Changing a nanobody against a metal-transporting ATPase

The target is the lead, cadmium, zinc and mercury transporting ATPase (copper-translocating P-type ATPase) from Lactobacillales, possibly just one domain of it: MAVFGDLFGKKAQKAEVENGLQKVTVTVDGGYKPETIQLAKGVPAEITFDRKDPSGCLAQVKFKAFDILEDLPLGEKTTIRFTPNQAGKFDYSCGMEMIYGHYTVK

The starting binder is a nanobody, numbered sequentially along its chain: EVQLVESGGGLVQPGGSLRLSCAASGRTFALAVMAWFRQAPGQEREFVAGINLISRKTLYADSVRGRFTNSRDNSKNTLYLQMNSLRAEDTAVYYCAAGETSSFRGIPRPEQYDYWGQGTLVTVSS

Backbone model:
């Protein structure tokens, strides 16, 4: 009877849209939390990574679709910007492409 | 969306100085990067100087490091390029470019920028 409870714990978190920007914070701790974020198409996105995990794999974040590779200093928040102009489902990863996060664009 | 208008080009002697301006208008809140490129006759556009508007980090091509300085006037959405110790090889059309994507891998390439100005000619000649 509890099978559906797990689905709510993993719902995509919508970025908050204000003043023509959409913002979301992703905690980097054993992976990306939330693992999936939802972005609005055509709105500049600010994604802030709050790195708490000392693992070397998680020291960088990579968005291949935008040619982004950014260092994530431990214990610091790092913000990237891009405008998602294509609807769909997309991945991003750590620098070594071993741990993945996801974003959808609608 | 975003319009970029360059100004400040002209004729200057070797060793002289010029300051280029790039005025941005429109959806400027969407910009994450701004840069100067230049193009000499018969050559491809080359990166000169850039700024990440989010991190405020600057980047300069090796050929201009120490001679050119980017700066920005936030109140007027204007990017400046102060060019000192000018040389004949600095002769080119200078273009302002802007984009909505932060953090590029490697040396910035023209294809990574979403918006371009018309260019302003700088001629360094005696």
């Amino acid at each position: 009877m509890a099978v559906f409870g797990d689905l709510f714990g993993k719902k995509a978190q919508k970025a908050e849209v204000e003043n023509g920007l959409q913002k979301v914070t992703v905690t980097v701790d054993g992976g990306y939390k939330p693992e999936t974020i939802q972005l609005a198409k055509g709105v500049p996105a600010e994604i802030t990574f709050d790195r708490k995990d000392p693992s070397g794999c998680l020291a960088q974040v990579k968005f291949k679709a935008f040619d982004i590779l950014e260092d994530l200093p431990l214990g610091e928040k790092t913000t990237i910007r891009f405008t998602p102009n294509q609807a769909g489902k997309f991945d991003y990863s750590c620098g070594m492409e071993m741990i993945y996060g996801h974003y959808t664009v609608k | 969306e975003v319009q970029l208008v360059e100004s400040g080009g002209g004729l200057v002697q070797p060793g002289g100085s010029l300051r280029l301006s790039c005025a941005a208008s429109g959806r400027t809140f969407a910009l994450a990067v701004m840069a100067w490129f230049r193009q000499a006759p018969g050559q491809e556009r080359e990166f000169v100087a850039g700024i990440n508007l989010i991190s405020r980090k600057t980047l300069y091509a090796d050929s201009v490091r120490g001679r050119f300085t980017n700066s920005r006037d936030n109140s007027k959405n204007t990017l400046y390029l102060q060019m000192n110790s000018l040389r004949a090889e600095d002769t080119a059309v200078y273009y302002c470019a802007a984009g909505e994507t932060s953090s590029f891998r490697g040396i910035p390439r023209p294809e990574q920028y979403d918006y371009w100005g018309q260019g302003t000619l700088v001629t360094v000649s005696s």

Every structure here, and every gain, loss or tie, is computed rather than measured.

Is Ser103→Phe, in the binder's CDR3 loop, deleterious to binding? Yes, it is predicted to be severely so. Ser103 lightly brushes target Asp67, Ile68 and Glu70, and the mutant has no reliable bound pose, perhaps because an aromatic ring cannot fit against that strand. The starting design remains the template, the best design so far, on which each new mutant is built.

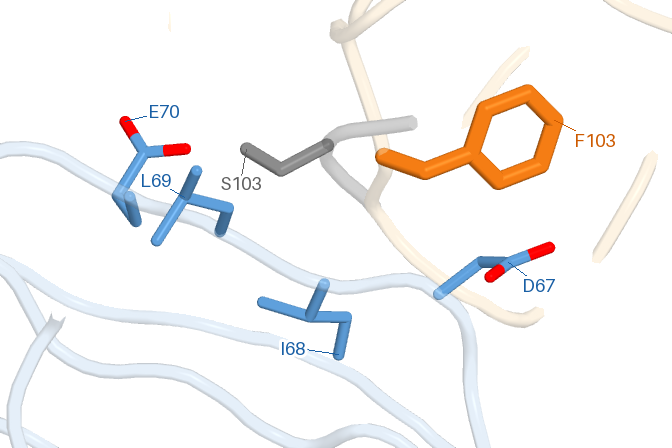
Ser103→Phe beside target Asp67, Ile68, Leu69 and Glu70, with the old side chain gray, the new one orange and target residues blue. Throughout, dashed lines are the polar contacts of just the one model drawn; the text follows the consensus of the predictions, so the two can differ.

Could Leu31→Val, in CDR1, give the binder a tighter hold on the target? Yes, a tighter hold is predicted. Both side chains only graze target Arg81, so the contacts do not explain the gain. Val31 enters the template.

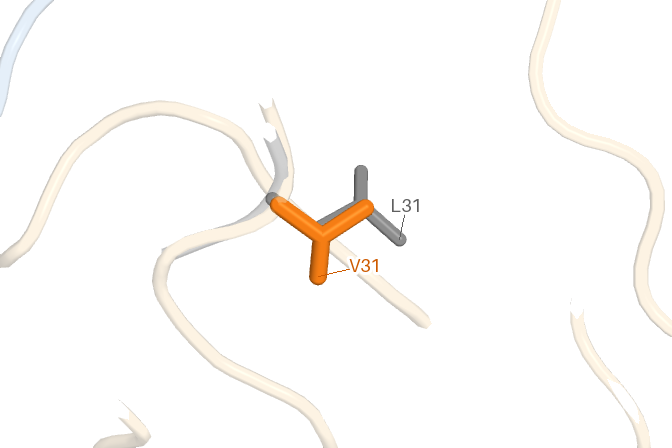
Leu31→Val, with no target residue near enough to draw.

How does the Lys57→Arg mutant, changed in CDR2, fare against the template? It fares about equally in the prediction. The positive charge is preserved, and neither side chain keeps a consistent contact with the target in this comparison. Lys57 stays.

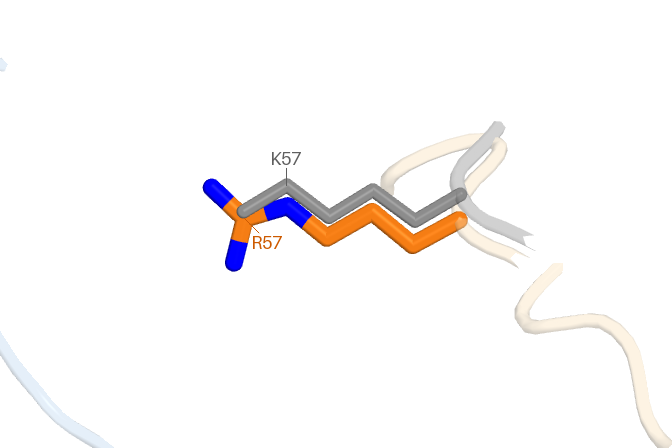
Lys57→Arg, with no target residue close enough to show.

Is it true that Ser102→Trp + Arg105→Met, both in CDR3, would leave binding unaffected? No, predicted binding drops sharply. Binder Ser102 rests against target Arg81 and hydrogen-bonds to its backbone through both its own backbone and its hydroxyl, while binder Arg105 lies against target Leu69. The mutant cannot be placed with confidence and is dropped. Trading that hydroxyl for a bulky ring is a plausible cause, though methionine may contribute.

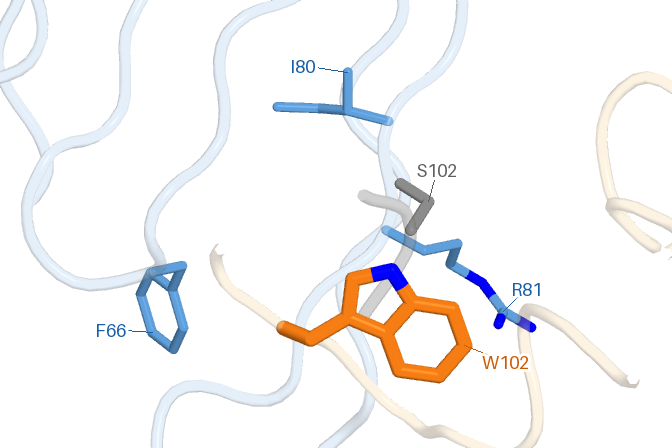
Ser102→Trp laid onto the earlier design's pose, near target Phe66, Ile80 and Arg81.

What does Ile54→Ala, in CDR2, do to target engagement? Much weaker engagement is expected. Ile54 sits against target Thr79 and Arg81, and with alanine no convincing complex forms. A lone methyl group probably cannot cover the nonpolar parts of those side chains. The template keeps Ile54.

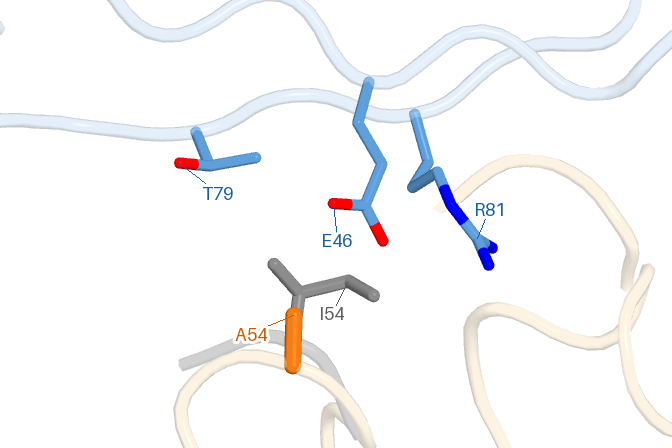
Ile54→Ala laid onto the earlier pose, near target Glu46, Thr79 and Arg81.

Is Phe29→Tyr + Arg56→Gly deleterious to binding? No, it is predicted to be advantageous. In CDR1, tyrosine keeps phenylalanine's contacts, resting on target loop residues Gly20 and Pro44 and making a backbone hydrogen bond to target Arg81. Position 56, in CDR2, has no lasting contact before or after. The contacts do not reveal which change helps, and both are carried forward.

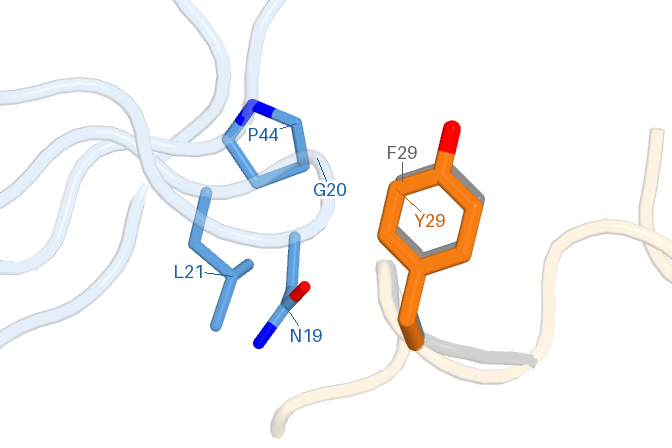
Phe29→Tyr beside target Asn19, Gly20, Leu21 and Pro44.

Could Tyr29→Asn + Thr101→Trp tighten the binder's hold? No, the predicted hold is far looser, with no dependable pose. The pair removes the ring lying on target Gly20 and Pro44 and puts a large one in CDR3, where Thr101 meets target Ile68. Lost packing, new crowding or both could be responsible. Neither change is kept.

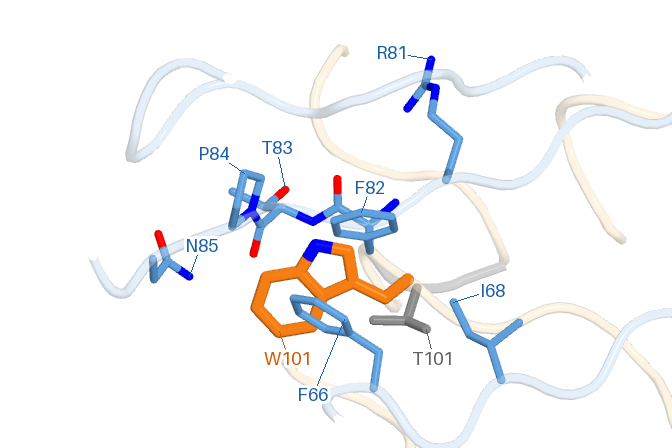
Thr101→Trp laid onto the earlier pose, with target residues including Phe66, Ile68, Arg81 and Phe82.

How does the Ser103→Asp mutant compare with the template? It is predicted to fare far worse. In this template Ser103 nestles against target Ile68, whereas the mutant finds no reliable placement. Aspartate is larger, and its negative charge may be unwelcome near target Asp67 and Glu70. Serine stays.

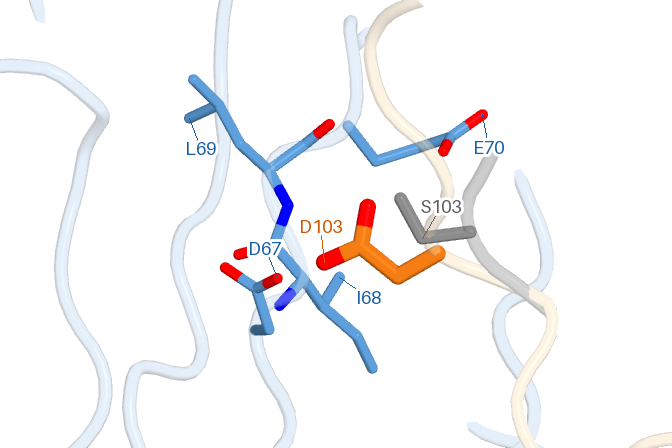
Ser103→Asp laid onto the earlier pose, beside target Asp67, Ile68, Leu69 and Glu70.

Would Ile54→Phe + Arg105→Lys leave binding unaffected? No, computed binding falls steeply. In the template, Ile54 covers target Thr79 and Arg81, and Arg105 forms a salt bridge with target Asp71. The changes preserve hydrophobicity and charge, yet no trustworthy pose results, suggesting that shape matters at one or both positions. The pair is discarded.

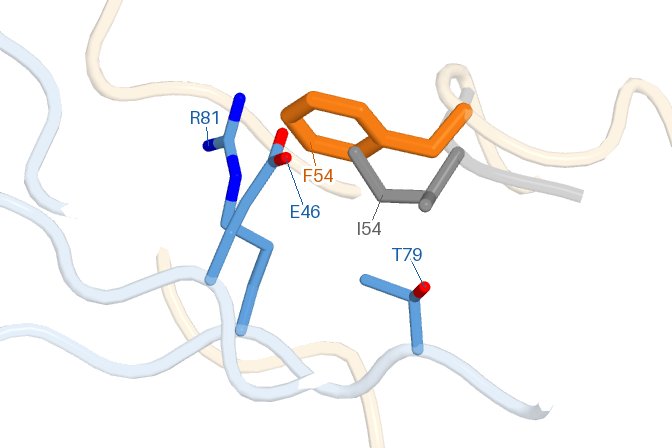
Ile54→Phe laid onto the earlier pose, near target Glu46, Thr79 and Arg81.

What is the consequence of Gln112→Phe, in CDR3, for engagement? Stronger engagement is predicted. Glutamine has no stable target contact, but phenylalanine lies against target Asp67, and binder Ser103 gains a hydrogen bond to that residue's backbone. The broad, rigid ring may help seat the loop along this strand. Phe112 joins the template.

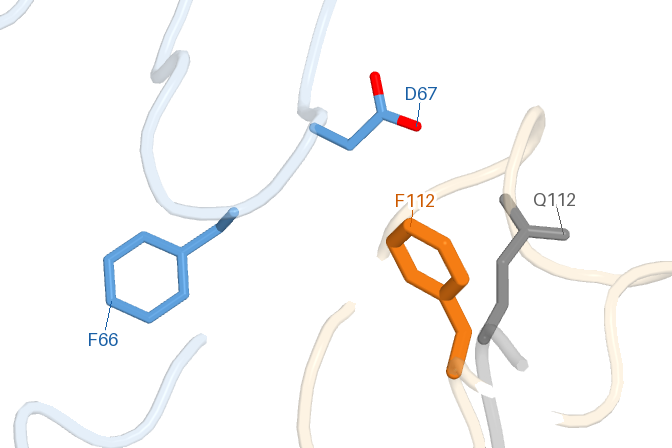
Gln112→Phe beside target Phe66 and Asp67.

Is Arg109→His, in CDR3, deleterious to binding? Yes, according to the prediction. Arginine's salt bridge with target Asp67 disappears, histidine makes no steady replacement contact, and binder Phe112 also loses its packing against Asp67. Shorter and mostly uncharged, histidine seems a poor partner for this carboxylate. Arg109 is retained.

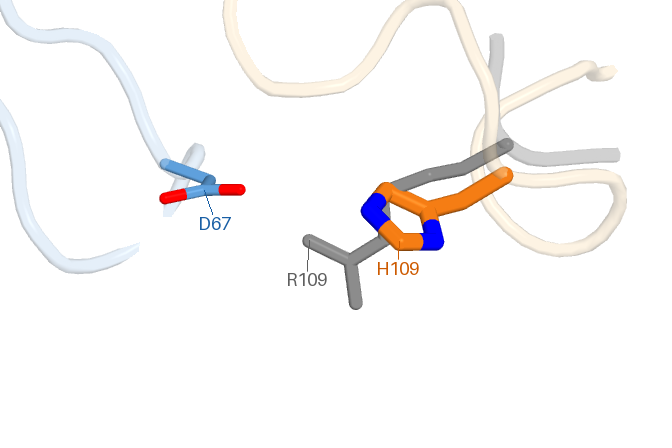
Arg109→His beside target Asp67.

Could Phe104→Glu + Ile107→Met, both in CDR3, give a tighter hold? Yes, the modelled hold is tighter. Phe104 only skims target Glu70, and Glu104 has no persistent contact, nor does either residue at binder position 107. Elsewhere, binder Arg105 comes to rest on target Asp67, while binder Tyr29 leaves target Pro44. The benefit may come indirectly from a shift in the loop, and cannot be assigned to either change alone. Both enter the template.

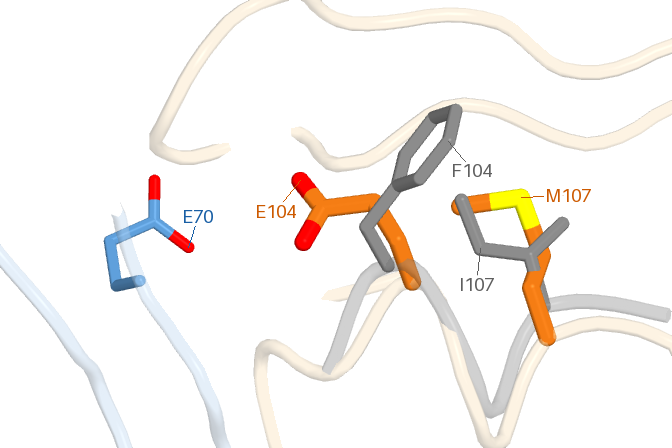
Phe104→Glu + Ile107→Met, with target Glu70.

How does the Phe112→Gln mutant fare against this template? It is predicted to fare worse. Restoring glutamine removes the ring's contact with target Asp67. Binder Arg105 also gives up its packing and salt bridge there and moves against target Leu69, supporting the idea that the ring organizes its neighbours. Phe112 stays.

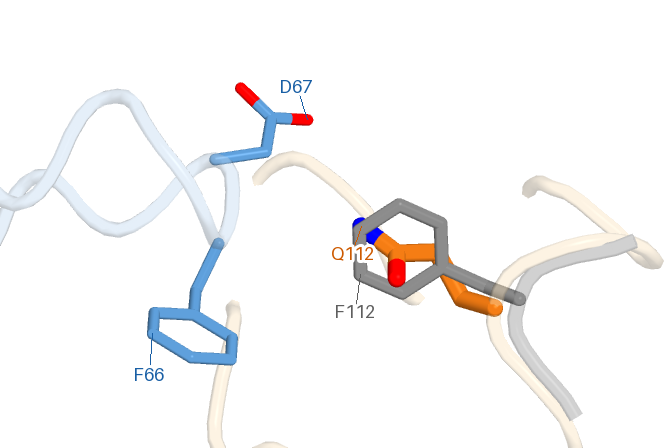
Phe112→Gln beside target Phe66 and Asp67.

Is it true that Ala30→Ser + Ser103→Lys would leave binding as it is? No, a large drop is predicted, with no credible pose. Ala30, in CDR1, is only in glancing contact with target Pro44 and Arg81, while Ser103 hydrogen-bonds to the backbone of target Asp67. Lysine might seem suited to an acidic patch, but may be too long to replace that bond. Its effect is not separated from that of Ser30, and neither is kept.

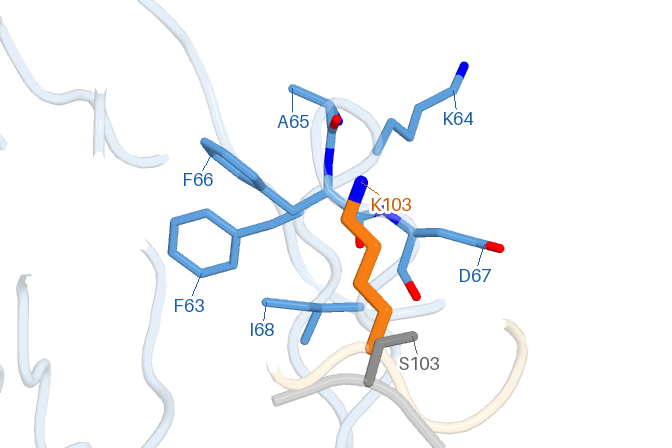
Ser103→Lys laid onto the earlier pose, beside the target stretch from Phe63 to Ile68.

What would Tyr29→Val + Ser102→Gly do to engagement? Weaker engagement is expected. Val29 keeps the contact with target Leu21 and the backbone hydrogen bond to target Arg81, but no longer reaches target Gly20. Gly102 keeps its backbone pairing with Arg81 but lacks serine's side-chain bond and packing. Either loss could matter, and new packing of binder Glu100 on target Thr83 apparently does not compensate. The template is unchanged.

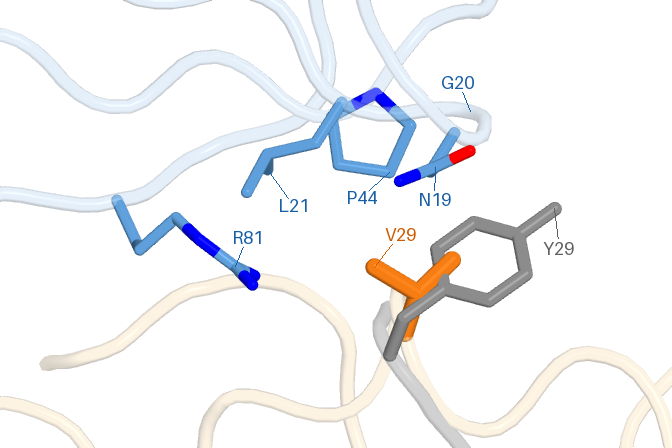
Tyr29→Val among target Asn19, Gly20, Leu21, Pro44 and Arg81.

Is Thr101→Gln deleterious to binding? Yes, strongly so in the prediction. Threonine fits against target Phe66 and Ile68, whereas glutamine keeps Phe66 but exchanges Ile68 for target Phe82. Binder Tyr29 regains target Pro44, but binder Arg105 loses its packing on target Asp67. This hydrophobic patch seems to suit a compact, branched residue better than a long polar one. Thr101 remains.

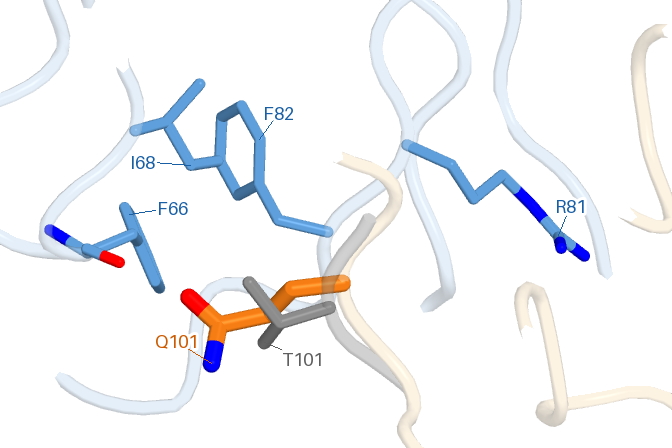
Thr101→Gln among target Phe66, Ile68, Arg81 and Phe82.

Could Ser103→Val strengthen the binder's hold? No, a far looser hold is predicted. Valine has no hydroxyl to bond with the backbone of target Asp67 and merely brushes target Glu70. Binder Arg105 loses its packing and salt bridge with Asp67, and binder Tyr29 loses target Leu21. Together with the phenylalanine, aspartate and lysine mutants, this suggests that the site needs something very small, polar and uncharged. Ser103 is kept.

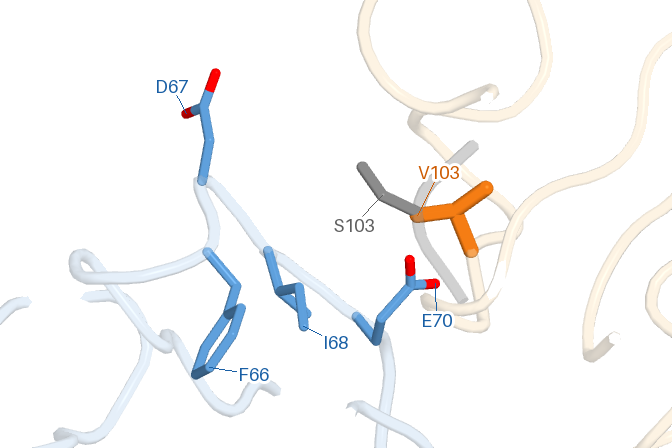
Ser103→Val beside target Phe66, Asp67, Ile68 and Glu70.

How does the Ala30→Ser + Ser55→Gly mutant fare against the template? It is predicted to fare far worse, with no reliable bound arrangement. Ala30 only grazes target Pro44 and Arg81, as does Ser55, in CDR2, with target Glu70, so the contacts do not explain so large a loss. Ala30→Ser appears in two unfavorable pairs but is never tested alone. Neither change is adopted.

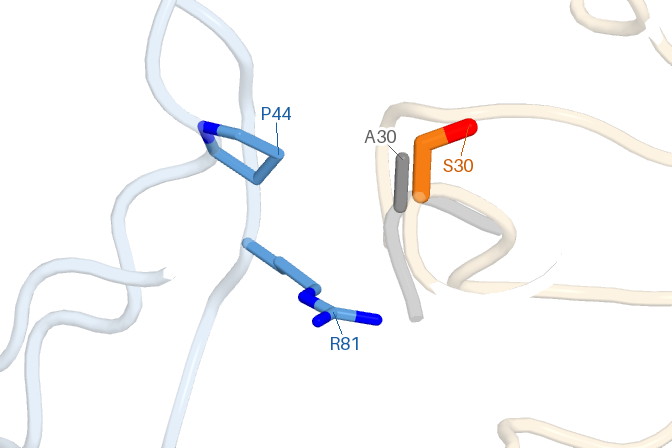
Ala30→Ser beside target Pro44 and Arg81.

The best design overall carries Phe29→Tyr + Leu31→Val + Arg56→Gly + Phe104→Glu + Ile107→Met + Gln112→Phe. It has a confidently modelled interface and is predicted to bind far better than the start.

Its sequence is: EVQLVESGGGLVQPGGSLRLSCAASGRTYAVAVMAWFRQAPGQEREFVAGINLISGKTLYADSVRGRFTNSRDNSKNTLYLQMNSLRAEDTAVYYCAAGETSSERGMPRPEFYDYWGQGTLVTVSS

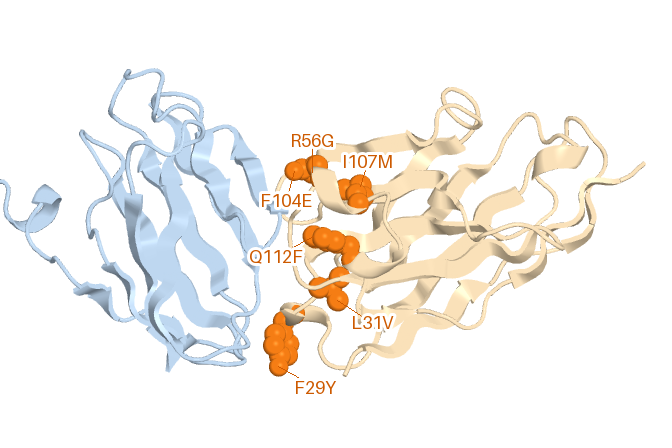
The whole final complex, with the target pale blue, the binder pale orange and side chains that differ from the start as orange spheres.

The predictions favor a binder that holds two target strands, one around Arg81 and one around Asp67. At target Arg81, they favor a small hydrogen-bonding serine at binder position 102 and a branched hydrophobic isoleucine at 54, which also covers target Thr79. Binder Ala32 adds packing on Arg81, and binder Glu100 hydrogen-bonds to target Thr83. An aromatic residue at binder position 29 appears to suit target Gly20 and Leu21.

Around target Asp67, they favor a binder with compact Thr101 against target Phe66 and Ile68, Ser103 bonded to the target backbone, Arg105 and Arg109 supplying salt bridges, and the ring of Phe112 alongside. Binder Lys57 also pairs with target Glu70 in the final model. Binder Val31, Gly56, Glu104 and Met107 are worth keeping despite little direct contact, although only valine's benefit is isolated.

The predictions argue against enlarging or charging binder Ser103, lengthening Thr101, trimming Ile54, replacing Arg109 with histidine or removing the ring at 112. They also caution against replacing binder Ser102 or Ala30, enlarging Ile54 or losing the ring at 29, though that evidence comes only from paired changes.